Binding a VOC Family Protein from Jannaschia with a Minibinder

The target is a VOC family protein from the bacterium Jannaschia, and the site on it poses a mixed chemical problem. Greasy side chains (I67, I108, L116, F118) lie among charged and polar ones (D92, N95, R98, Q100, E106, R110), with P101 and Y102 on a loop alongside. A binder has to cover the greasy patches without stranding the polar groups. Every structure and every binding outcome here is a computed estimate, and none has been tested in the laboratory.

Target sequence: MLNVHQITPFVTVPDLGEGIAFFEGLGFECTFRGCDPDYAFLRCDGGAIRLLADSSATATAAMAQAIVYVDVADVDQLHVALRPFLNSCADDVANGPRDQPYGQRELIVRAPGGTLIFFGSPIK

The starting minibinder has 78 residues. It meets the target mainly through its first helix, helped by the end of helix 3 and the loop after it.

Starting binder: SRPRPNRLARLVQIHIAEVELNMKGATEAELKEAAREAVRKLGRNYSAEEIADVLAEFDPQTEEGRIFKQAVEEELAQ

In silico complex, binder last:
Amino acid sequence: MLNVHQITPFVTVPDLGEGIAFFEGLGFECTFRGCDPDYAFLRCDGGAIRLLADSSATATAAMAQAIVYVDVADVDQLHVALRPFLNSCADDVANGPRDQPYGQRELIVRAPGGTLIFFGSPIK
Amino acid sequence: SRPRPNRLARLVQIHIAEVELNMKGATEAELKEAAREAVRKLGRNYSAEEIADVLAEFDPQTEEGRIFKQAVEEELAQ
Repeated sequence: MLNVHQITPFVTVPDLGEGIAFFEGLGFECTFRGCDPDYAFLRCDGGAIRLLADSSATATAAMAQAIVYVDVADVDQLHVALRPFLNSCADDVANGPRDQPYGQRELIVRAPGGTLIFFGSPIK
Repeated sequence: SRPRPNRLARLVQIHIAEVELNMKGATEAELKEAAREAVRKLGRNYSAEEIADVLAEFDPQTEEGRIFKQAVEEELAQ
């Protein structure tokens, strides 16, 4: 039996401060920030992510990373809560929420560096 | 609606999302190249008919996404 406590994906961002600010805007809380390597741990409810800074991070490099899927109770309520932050972003970094043929309603957000974060809940 | 392979539909959505969020402002030529790459990758495991059937259920929200979808459809028809 594995005694797993949590699985936390790494997300590479071009600048750690920018990455932390972005994920805090999505409702995550940075609970640790290191400086060698340039790294942060962020928590949101029962989930968590780790940020690793790499000034060379690009959308192309992000395609080699795992996509982050966040199961939420109600993606529409989440979107309403996130709208002020998403509207404050210089670019349109979000798509949805929209129903998908596989039974999920999804809001998809592009983090700095190009990593896609899917927020999903079952249709209806 | 009829059952569809969830794996293919999720992969198609990933391709569309990459275009819409990471290729904003891309030229039609760049979007056609992305379409050829997507068809090549998906075609390793799925027939052109399977890909086209699943893709038909997607309605991209941006001009880039719509150009990409049309380019994939054109590539599959060859």

Each variant is compared with the current lead, and its edits are kept only if it ranks better.

1. Problem: Binder residues Q13 and E18 both lie on helix 1. What happens with Q13D and E18Q together?
Solution: The variant ranks worse. In the current lead, Q13 rests against target Q100, Y102 and I108, while E18 touches L116. D13 hydrogen-bonds to Y102 but sits near E106, and Q18 touches M63 as well as L116. Repulsion between the acids D13 and E106 may contribute, though the two edits cannot be separated.

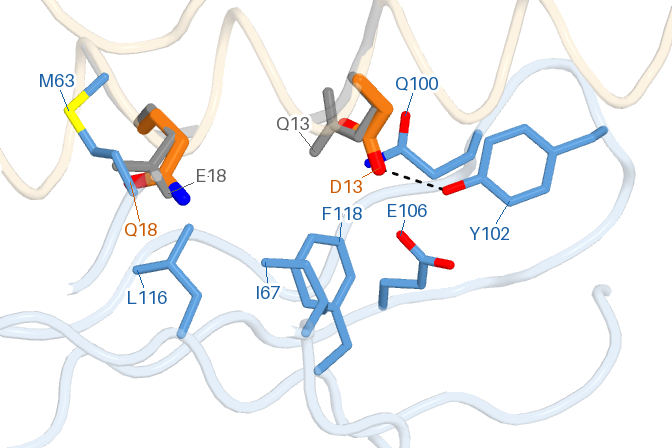
The edits Q13D and E18Q in close-up, old side chains gray and new ones orange, with target residues including M63, Y102, E106 and L116 in blue. In every panel, a dashed line is a polar contact in that particular model; the description keeps to bonds found in a majority of the models.

2. Problem: N22 is near the end of binder helix 1. Does N22T suit this position?
Solution: Predicted affinity is lower. The N22 side chain hydrogen-bonds to the backbone of target G114 and lies against A59, R110 and G114. T22 loses that hydrogen bond and makes only slight contact with A59, T60, A61 and R110. The shorter threonine probably cannot replace what asparagine does here.

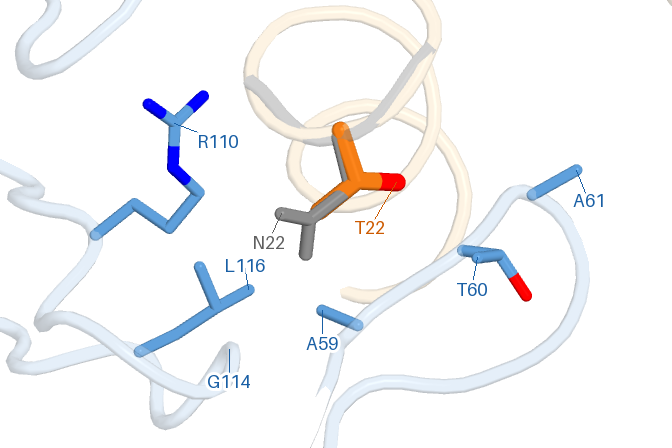
The edit N22T in close-up, with target residues A59, T60, A61, R110, G114 and L116.

3. Problem: K24 is in the loop after binder helix 1, and E57 is in helix 3. How does the pair K24G and E57V fare?
Solution: It is predicted to destabilize the complex severely. In the current lead, K24 lies against target D92 and E57 against P101. The variant gives no trustworthy bound arrangement, so its new contacts cannot be read. Glycine has no positive charge to set beside D92, which may matter, but E57V could share the blame.

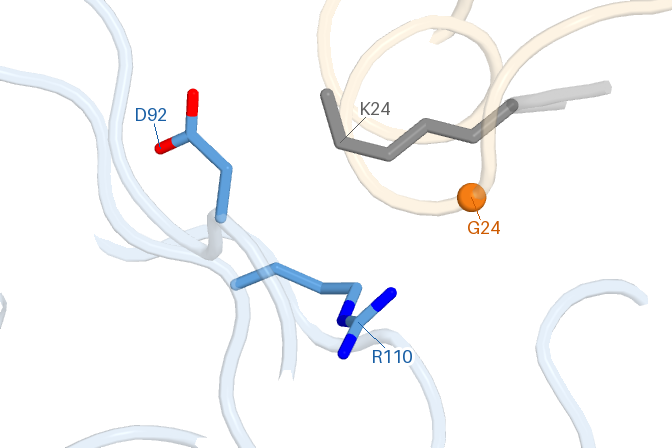
The edit K24G, with the variant laid onto the earlier design's pose, near target residues D92 and R110.

4. Problem: D59 is in the binder loop after helix 3. Can it become leucine, D59L?
Solution: The modelled interaction gets much weaker, and no reliable pose emerges. D59 makes only light contact with target R98 in the current lead, so the contacts alone do not explain so large a drop. One plausible factor is that leucine removes a negative charge close to the positive R98.

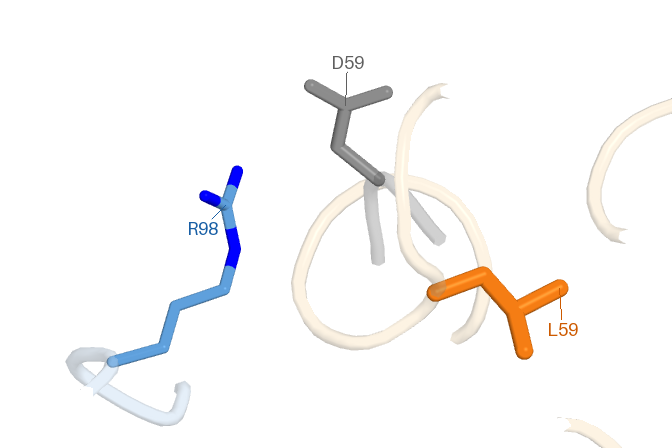
The edit D59L, with the variant laid onto the earlier design's pose, near target R98.

5. Problem: F58 is next to D59 in the same binder loop. What does F58E do?
Solution: This edit is expected to hurt binding. F58 covers target P101, whereas E58 only grazes R98 and Q100. Binder R10 gains a salt bridge with E106, but Q13 loses Y102, E57 loses P101 and Q61 loses R98. The likely cost is the loss of a greasy aromatic ring from the proline.

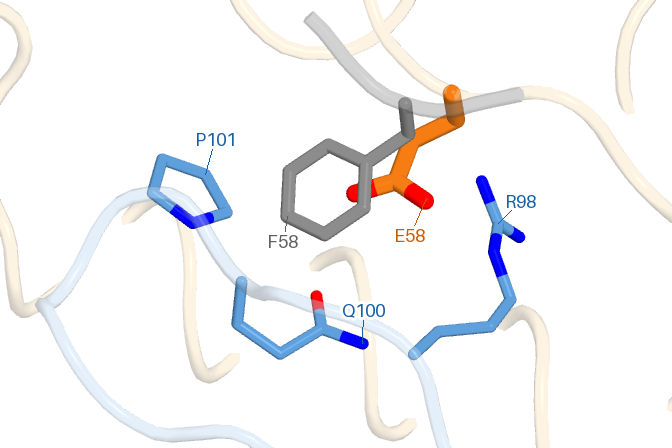
The edit F58E in close-up, with target residues R98, Q100 and P101.

6. Problem: Back at loop position 59 of the binder, how does D59E compare with the current lead?
Solution: It ranks about the same, so the lead stays as it is. D59 touches target R98 lightly; in the variant, the backbone of E59 hydrogen-bonds to R98, while binder A9 loses its contact with Y102. Keeping the negative charge near R98 is a reasonable explanation for the tolerance.

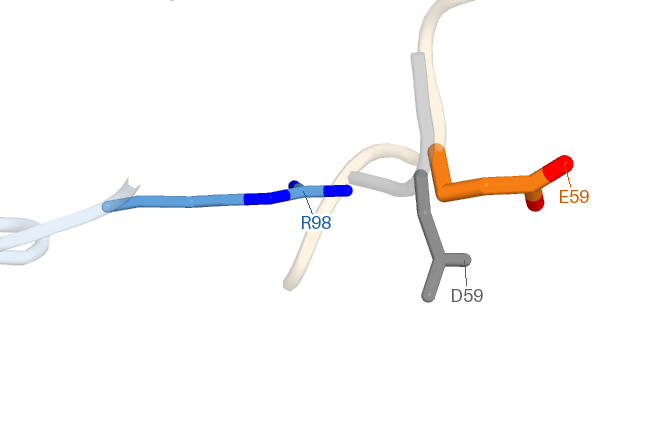
The edit D59E in close-up, with target R98.

7. Problem: L21 is on helix 1 of the binder. Is L21Y a good exchange?
Solution: The predicted complex is less stable. L21 spans target V93, A94, N95, I108, R110 and L116, and its backbone hydrogen-bonds to R110. Y21 keeps most of this and adds side-chain hydrogen bonds to the backbones of N95 and I108, but V93 is lost, as are A17's contact with I108 and E20's hydrogen bond to N95. Tyrosine's extra bulk may disturb these neighbors.

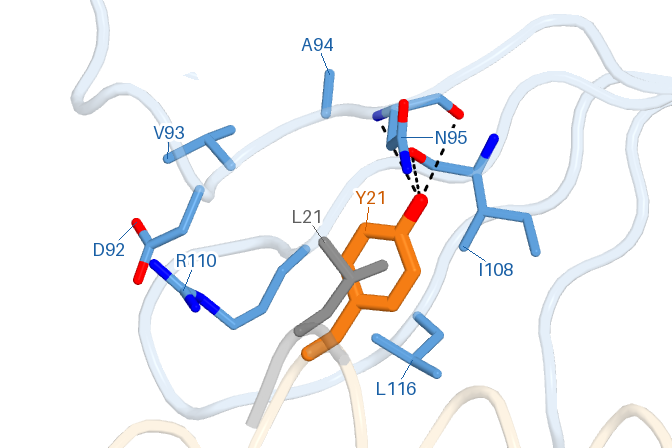
The edit L21Y in close-up, with target residues D92, V93, A94, N95, I108, R110 and L116.

8. Problem: A17 and E20 are both on binder helix 1. What follows from A17G with E20Y?
Solution: The variant ranks far worse. The current lead has A17 against target I108 and E20 hydrogen-bonded to N95; the variant has no dependable pose to compare. Glycine lacks the methyl group that meets I108, a possible factor, but the result belongs to the pair.

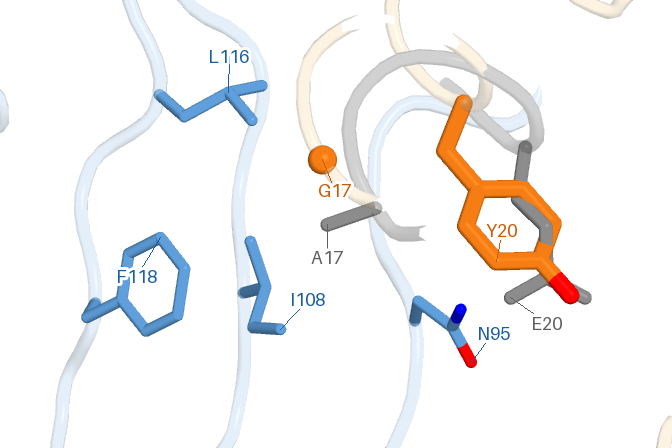
The edits A17G and E20Y, with the variant laid onto the earlier design's pose, near target residues N95, I108, L116 and F118.

9. Problem: A9 is near the start of binder helix 1. Does A9S change the prediction?
Solution: Predicted affinity is essentially unchanged, and the lead is retained. A9 rests against target Y102; S9 makes light contact with P101 and Y102. Both side chains are small, which probably explains why the exchange matters so little.

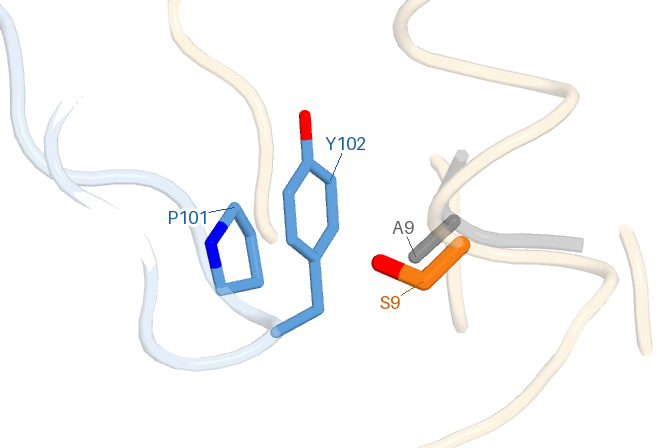
The edit A9S in close-up, with target residues P101 and Y102.

10. Problem: F58Y keeps an aromatic ring in the binder loop and adds a hydroxyl. Does that help?
Solution: No, the modelled interaction gets weaker. Y58 stays on target P101, as F58 does, and gains a hydrogen bond to Q100. Meanwhile Q13 loses Y102, K24 loses D92 and E57 loses P101. The added polar group seems not to repay those losses.

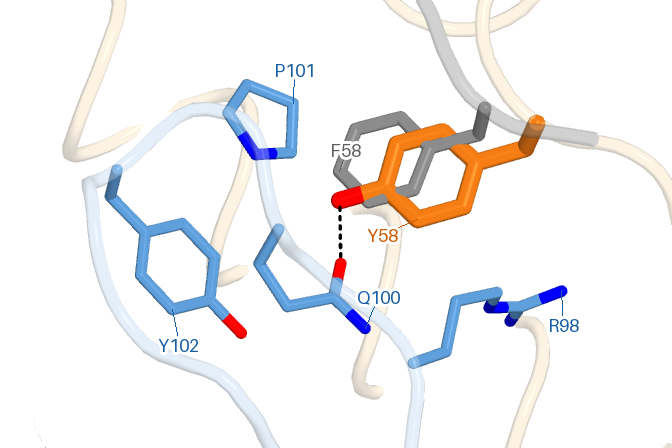
The edit F58Y in close-up, with target residues R98, Q100, P101 and Y102.

11. Problem: What if A17 on binder helix 1 and Q61 in the loop after helix 3 change together, as A17Y and Q61R?
Solution: The pair is expected to hurt badly. A17 meets target I108 and Q61 meets R98 in the current lead, but the variant yields no pose worth interpreting. Tyrosine is far larger than alanine and may not fit, though Q61R cannot be cleared.

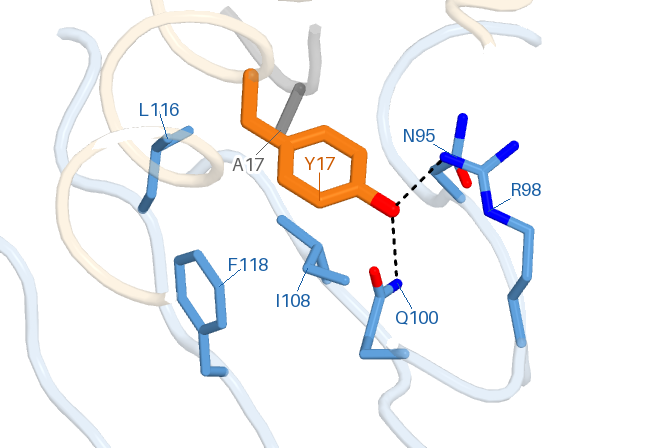
The edit A17Y in close-up, with target residues N95, R98, Q100, I108, L116 and F118.

12. Problem: F58Y returns, now joined by E20A on binder helix 1. How does the combination rank?
Solution: Far worse than the current lead, again without a dependable pose. E20 hydrogen-bonds to target N95 and F58 covers P101. F58Y alone gives a smaller drop, so E20A probably adds to the damage; alanine cannot make that side-chain hydrogen bond.

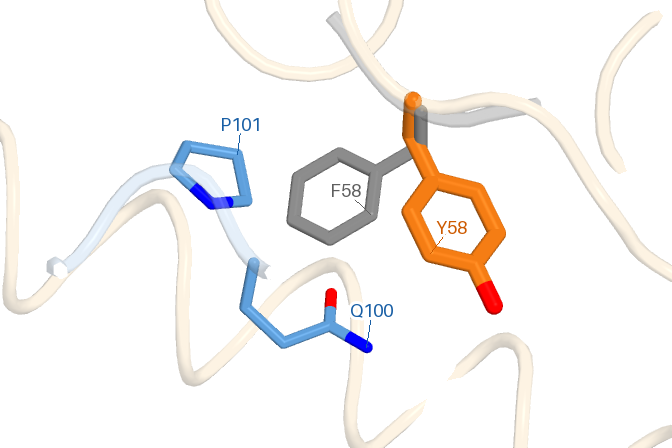
The edit F58Y, with the variant laid onto the earlier design's pose, near target residues Q100 and P101.

13. Problem: R2, in the binder's leading loop, and R36, on helix 2, are both away from the interface. What do R2Q and R36A do?
Solution: Predicted affinity is higher, and both edits carry forward into a new current lead. Neither position has a steady target contact before or after. Elsewhere, E18 exchanges L116 for A64, with a hydrogen bond to the A64 backbone, and N22 loses its packing on G114. These contacts do not clearly explain the gain, nor show which edit matters.

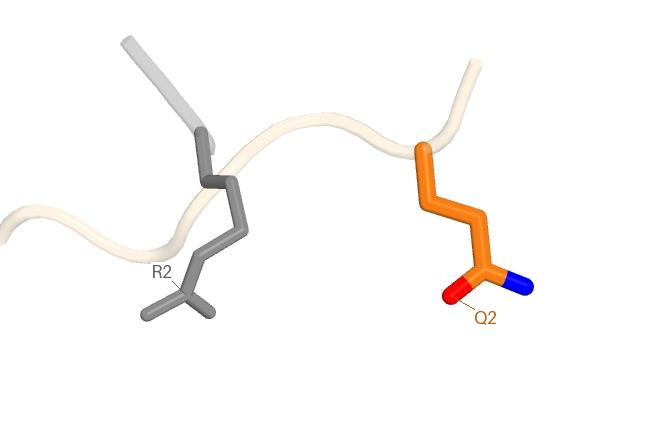
The edit R2Q, with the old binder laid onto the new pose and no target residue close enough to be drawn.

14. Problem: Against this new lead, how do L21S on helix 1 and E57L on helix 3 of the binder perform together?
Solution: The pair is predicted to destabilize the complex. L21 touches target A94, N95, I108, R110 and L116, but S21 keeps only R110 and L116, plus its backbone hydrogen bond to R110. L57 stays on P101, as E57 does. E18 gives up A64 for L116, N22 regains G114, and A17 loses I108. Serine is probably too small and polar to replace leucine.

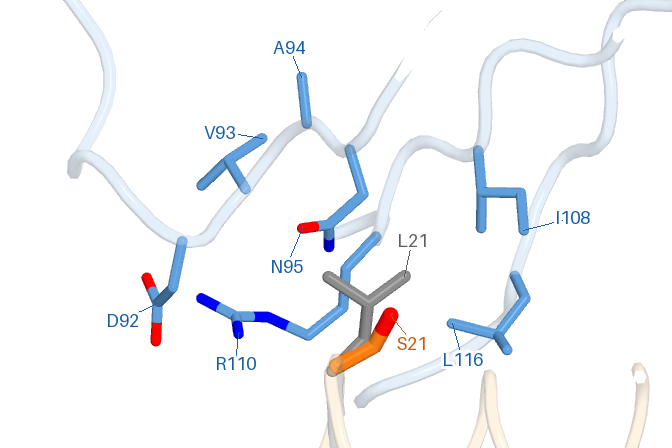
The edit L21S in close-up, with target residues D92, V93, A94, N95, I108, R110 and L116.

15. Problem: Can the binder loop take F58H and Q61Y at once?
Solution: The variant ranks worse. H58 brushes target Q100 and abandons P101, which F58 covers. Y61 keeps Q61's contact with R98 and adds N95, while E18 trades A64 for L116 and N22 regains G114. Histidine, more polar than phenylalanine, may be the weaker partner for proline, but the edits are not separated.

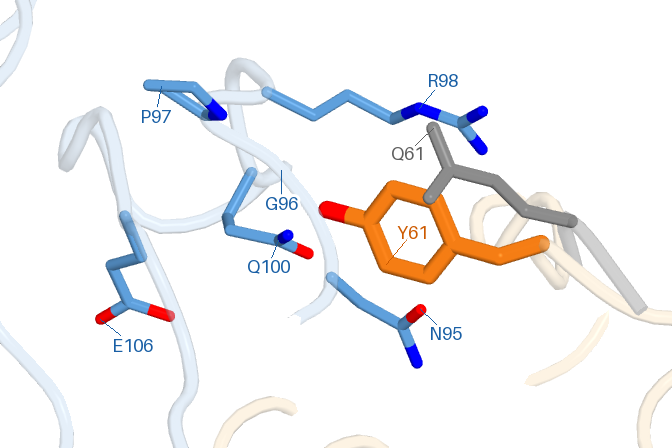
The edit Q61Y in close-up, with target residues N95, G96, P97, R98, Q100 and E106.

16. Problem: Two acids on binder helix 1 change in E18R and E20Y. What is the effect?
Solution: The modelled interaction becomes much weaker. E18 contacts target M63 and A64 and hydrogen-bonds to the A64 backbone; R18 shifts to M63 and I67, bonding to the M63 backbone. Y20 touches N95 but loses E20's hydrogen bond to it. A17, K24 and D59 also lose contacts, with I108, D92 and R98 respectively. Losing the N95 hydrogen bond is a likely cost, not a proven cause.

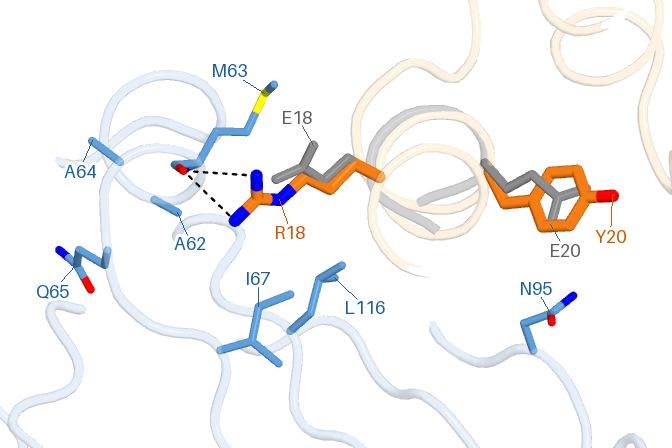
The edits E18R and E20Y in close-up, with target residues A62, M63, A64, Q65, I67, N95 and L116.

17. Problem: L21Q and N22V swap the character of two neighbors on binder helix 1, greasy to polar and polar to greasy. Is this sound?
Solution: It is expected to hurt a great deal. Q21 hydrogen-bonds to the backbones of target V93 and I108 but loses L21's contacts with A94, N95, R110 and L116, keeping I108 and the backbone hydrogen bond to R110. V22 touches A59, A64 and L116 but cannot make N22's hydrogen bond to the G114 backbone. K24 also loses its bond to the D92 backbone. The swap probably mismatches polarity, though neither edit is isolated.

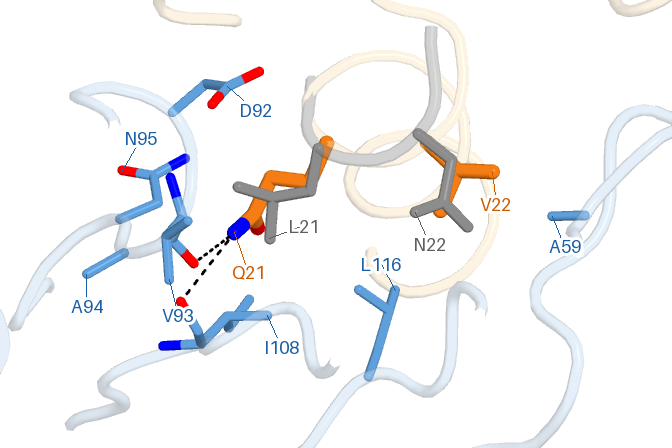
The edits L21Q and N22V in close-up, with target residues A59, D92, V93, A94, N95, I108 and L116.

18. Problem: E57L, seen earlier beside L21S, is now made alone on binder helix 3. Where does it rank?
Solution: It ranks better and becomes the current lead. L57 remains against target P101, where E57 was, and Q61 gains a hydrogen bond to R98. A greasy leucine probably suits the proline better than a charged glutamate. The result also suggests that L21S was the costly half of the earlier pair.

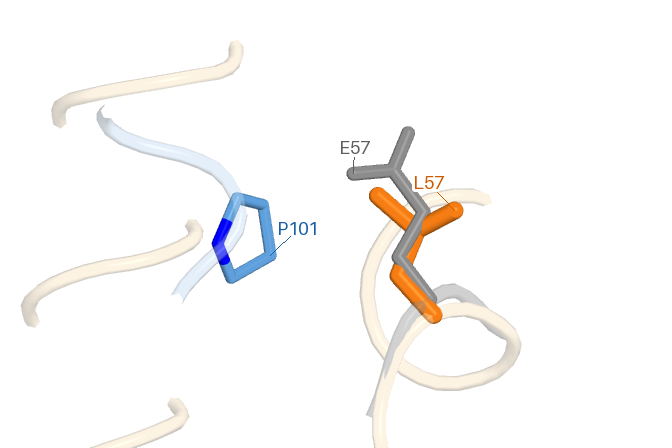
The edit E57L in close-up, with target P101.

19. Problem: R10 on helix 1 and K24 in the following loop are both basic binder residues. What do R10I and K24H do?
Solution: Predicted affinity is lower, and the binder shifts its pose. I10 still meets target Y102, as R10 does, and H24 still meets D92, but K24's hydrogen bond to the D92 backbone disappears. A9 loses Y102, and E18 loses A62 and its bond to the A64 backbone, while N22 gains R110. Loss of the lysine hydrogen bond may contribute, but the pair leaves this open.

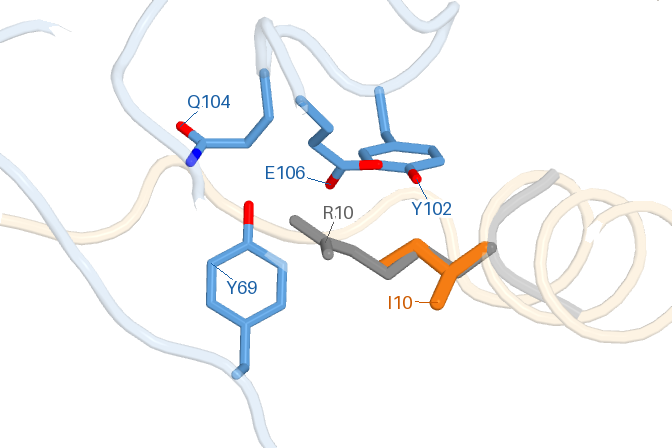
The edit R10I in close-up, with target residues Y69, Y102, Q104 and E106.

The overall best design is therefore the starting binder with R2Q, R36A and E57L.

Final binder: SQPRPNRLARLVQIHIAEVELNMKGATEAELKEAAAEAVRKLGRNYSAEEIADVLALFDPQTEEGRIFKQAVEEELAQ

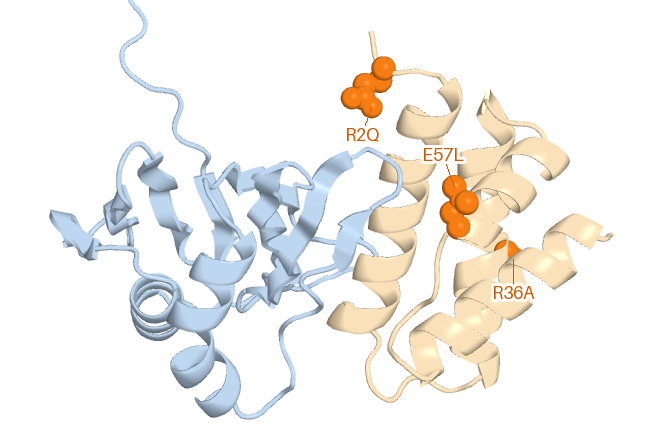
The whole final complex, target pale blue and binder pale orange, with the side chains that differ from the start shown as orange spheres.

What this target wants from a binder

The predictions favor a greasy center on helix 1. L21 spans A94, I108 and L116, and tyrosine alone ranks worse there, as do serine and glutamine in pairs. Beside it, N22 should stay a polar side chain able to reach target backbone; threonine falls short alone, and valine fails in a pair. A small A17 looks right against I108, since pairs containing glycine or tyrosine there do badly. A9 tolerates serine.

Around P101, the predictions favor leucine at 57 and phenylalanine at 58. Glutamate and tyrosine at 58 each rank worse alone, so extra polarity there is best avoided. Near R98, an acid at 59 is favored: glutamate is tolerated, leucine is not.

Other advice rests on paired edits and is less certain. Keep E20 for N95, K24 for D92 and E18 for the A64 region, and avoid placing an acid at 13, near E106. The gain from R2Q and R36A shows that positions away from the interface can matter to the prediction, even when the contacts do not say why.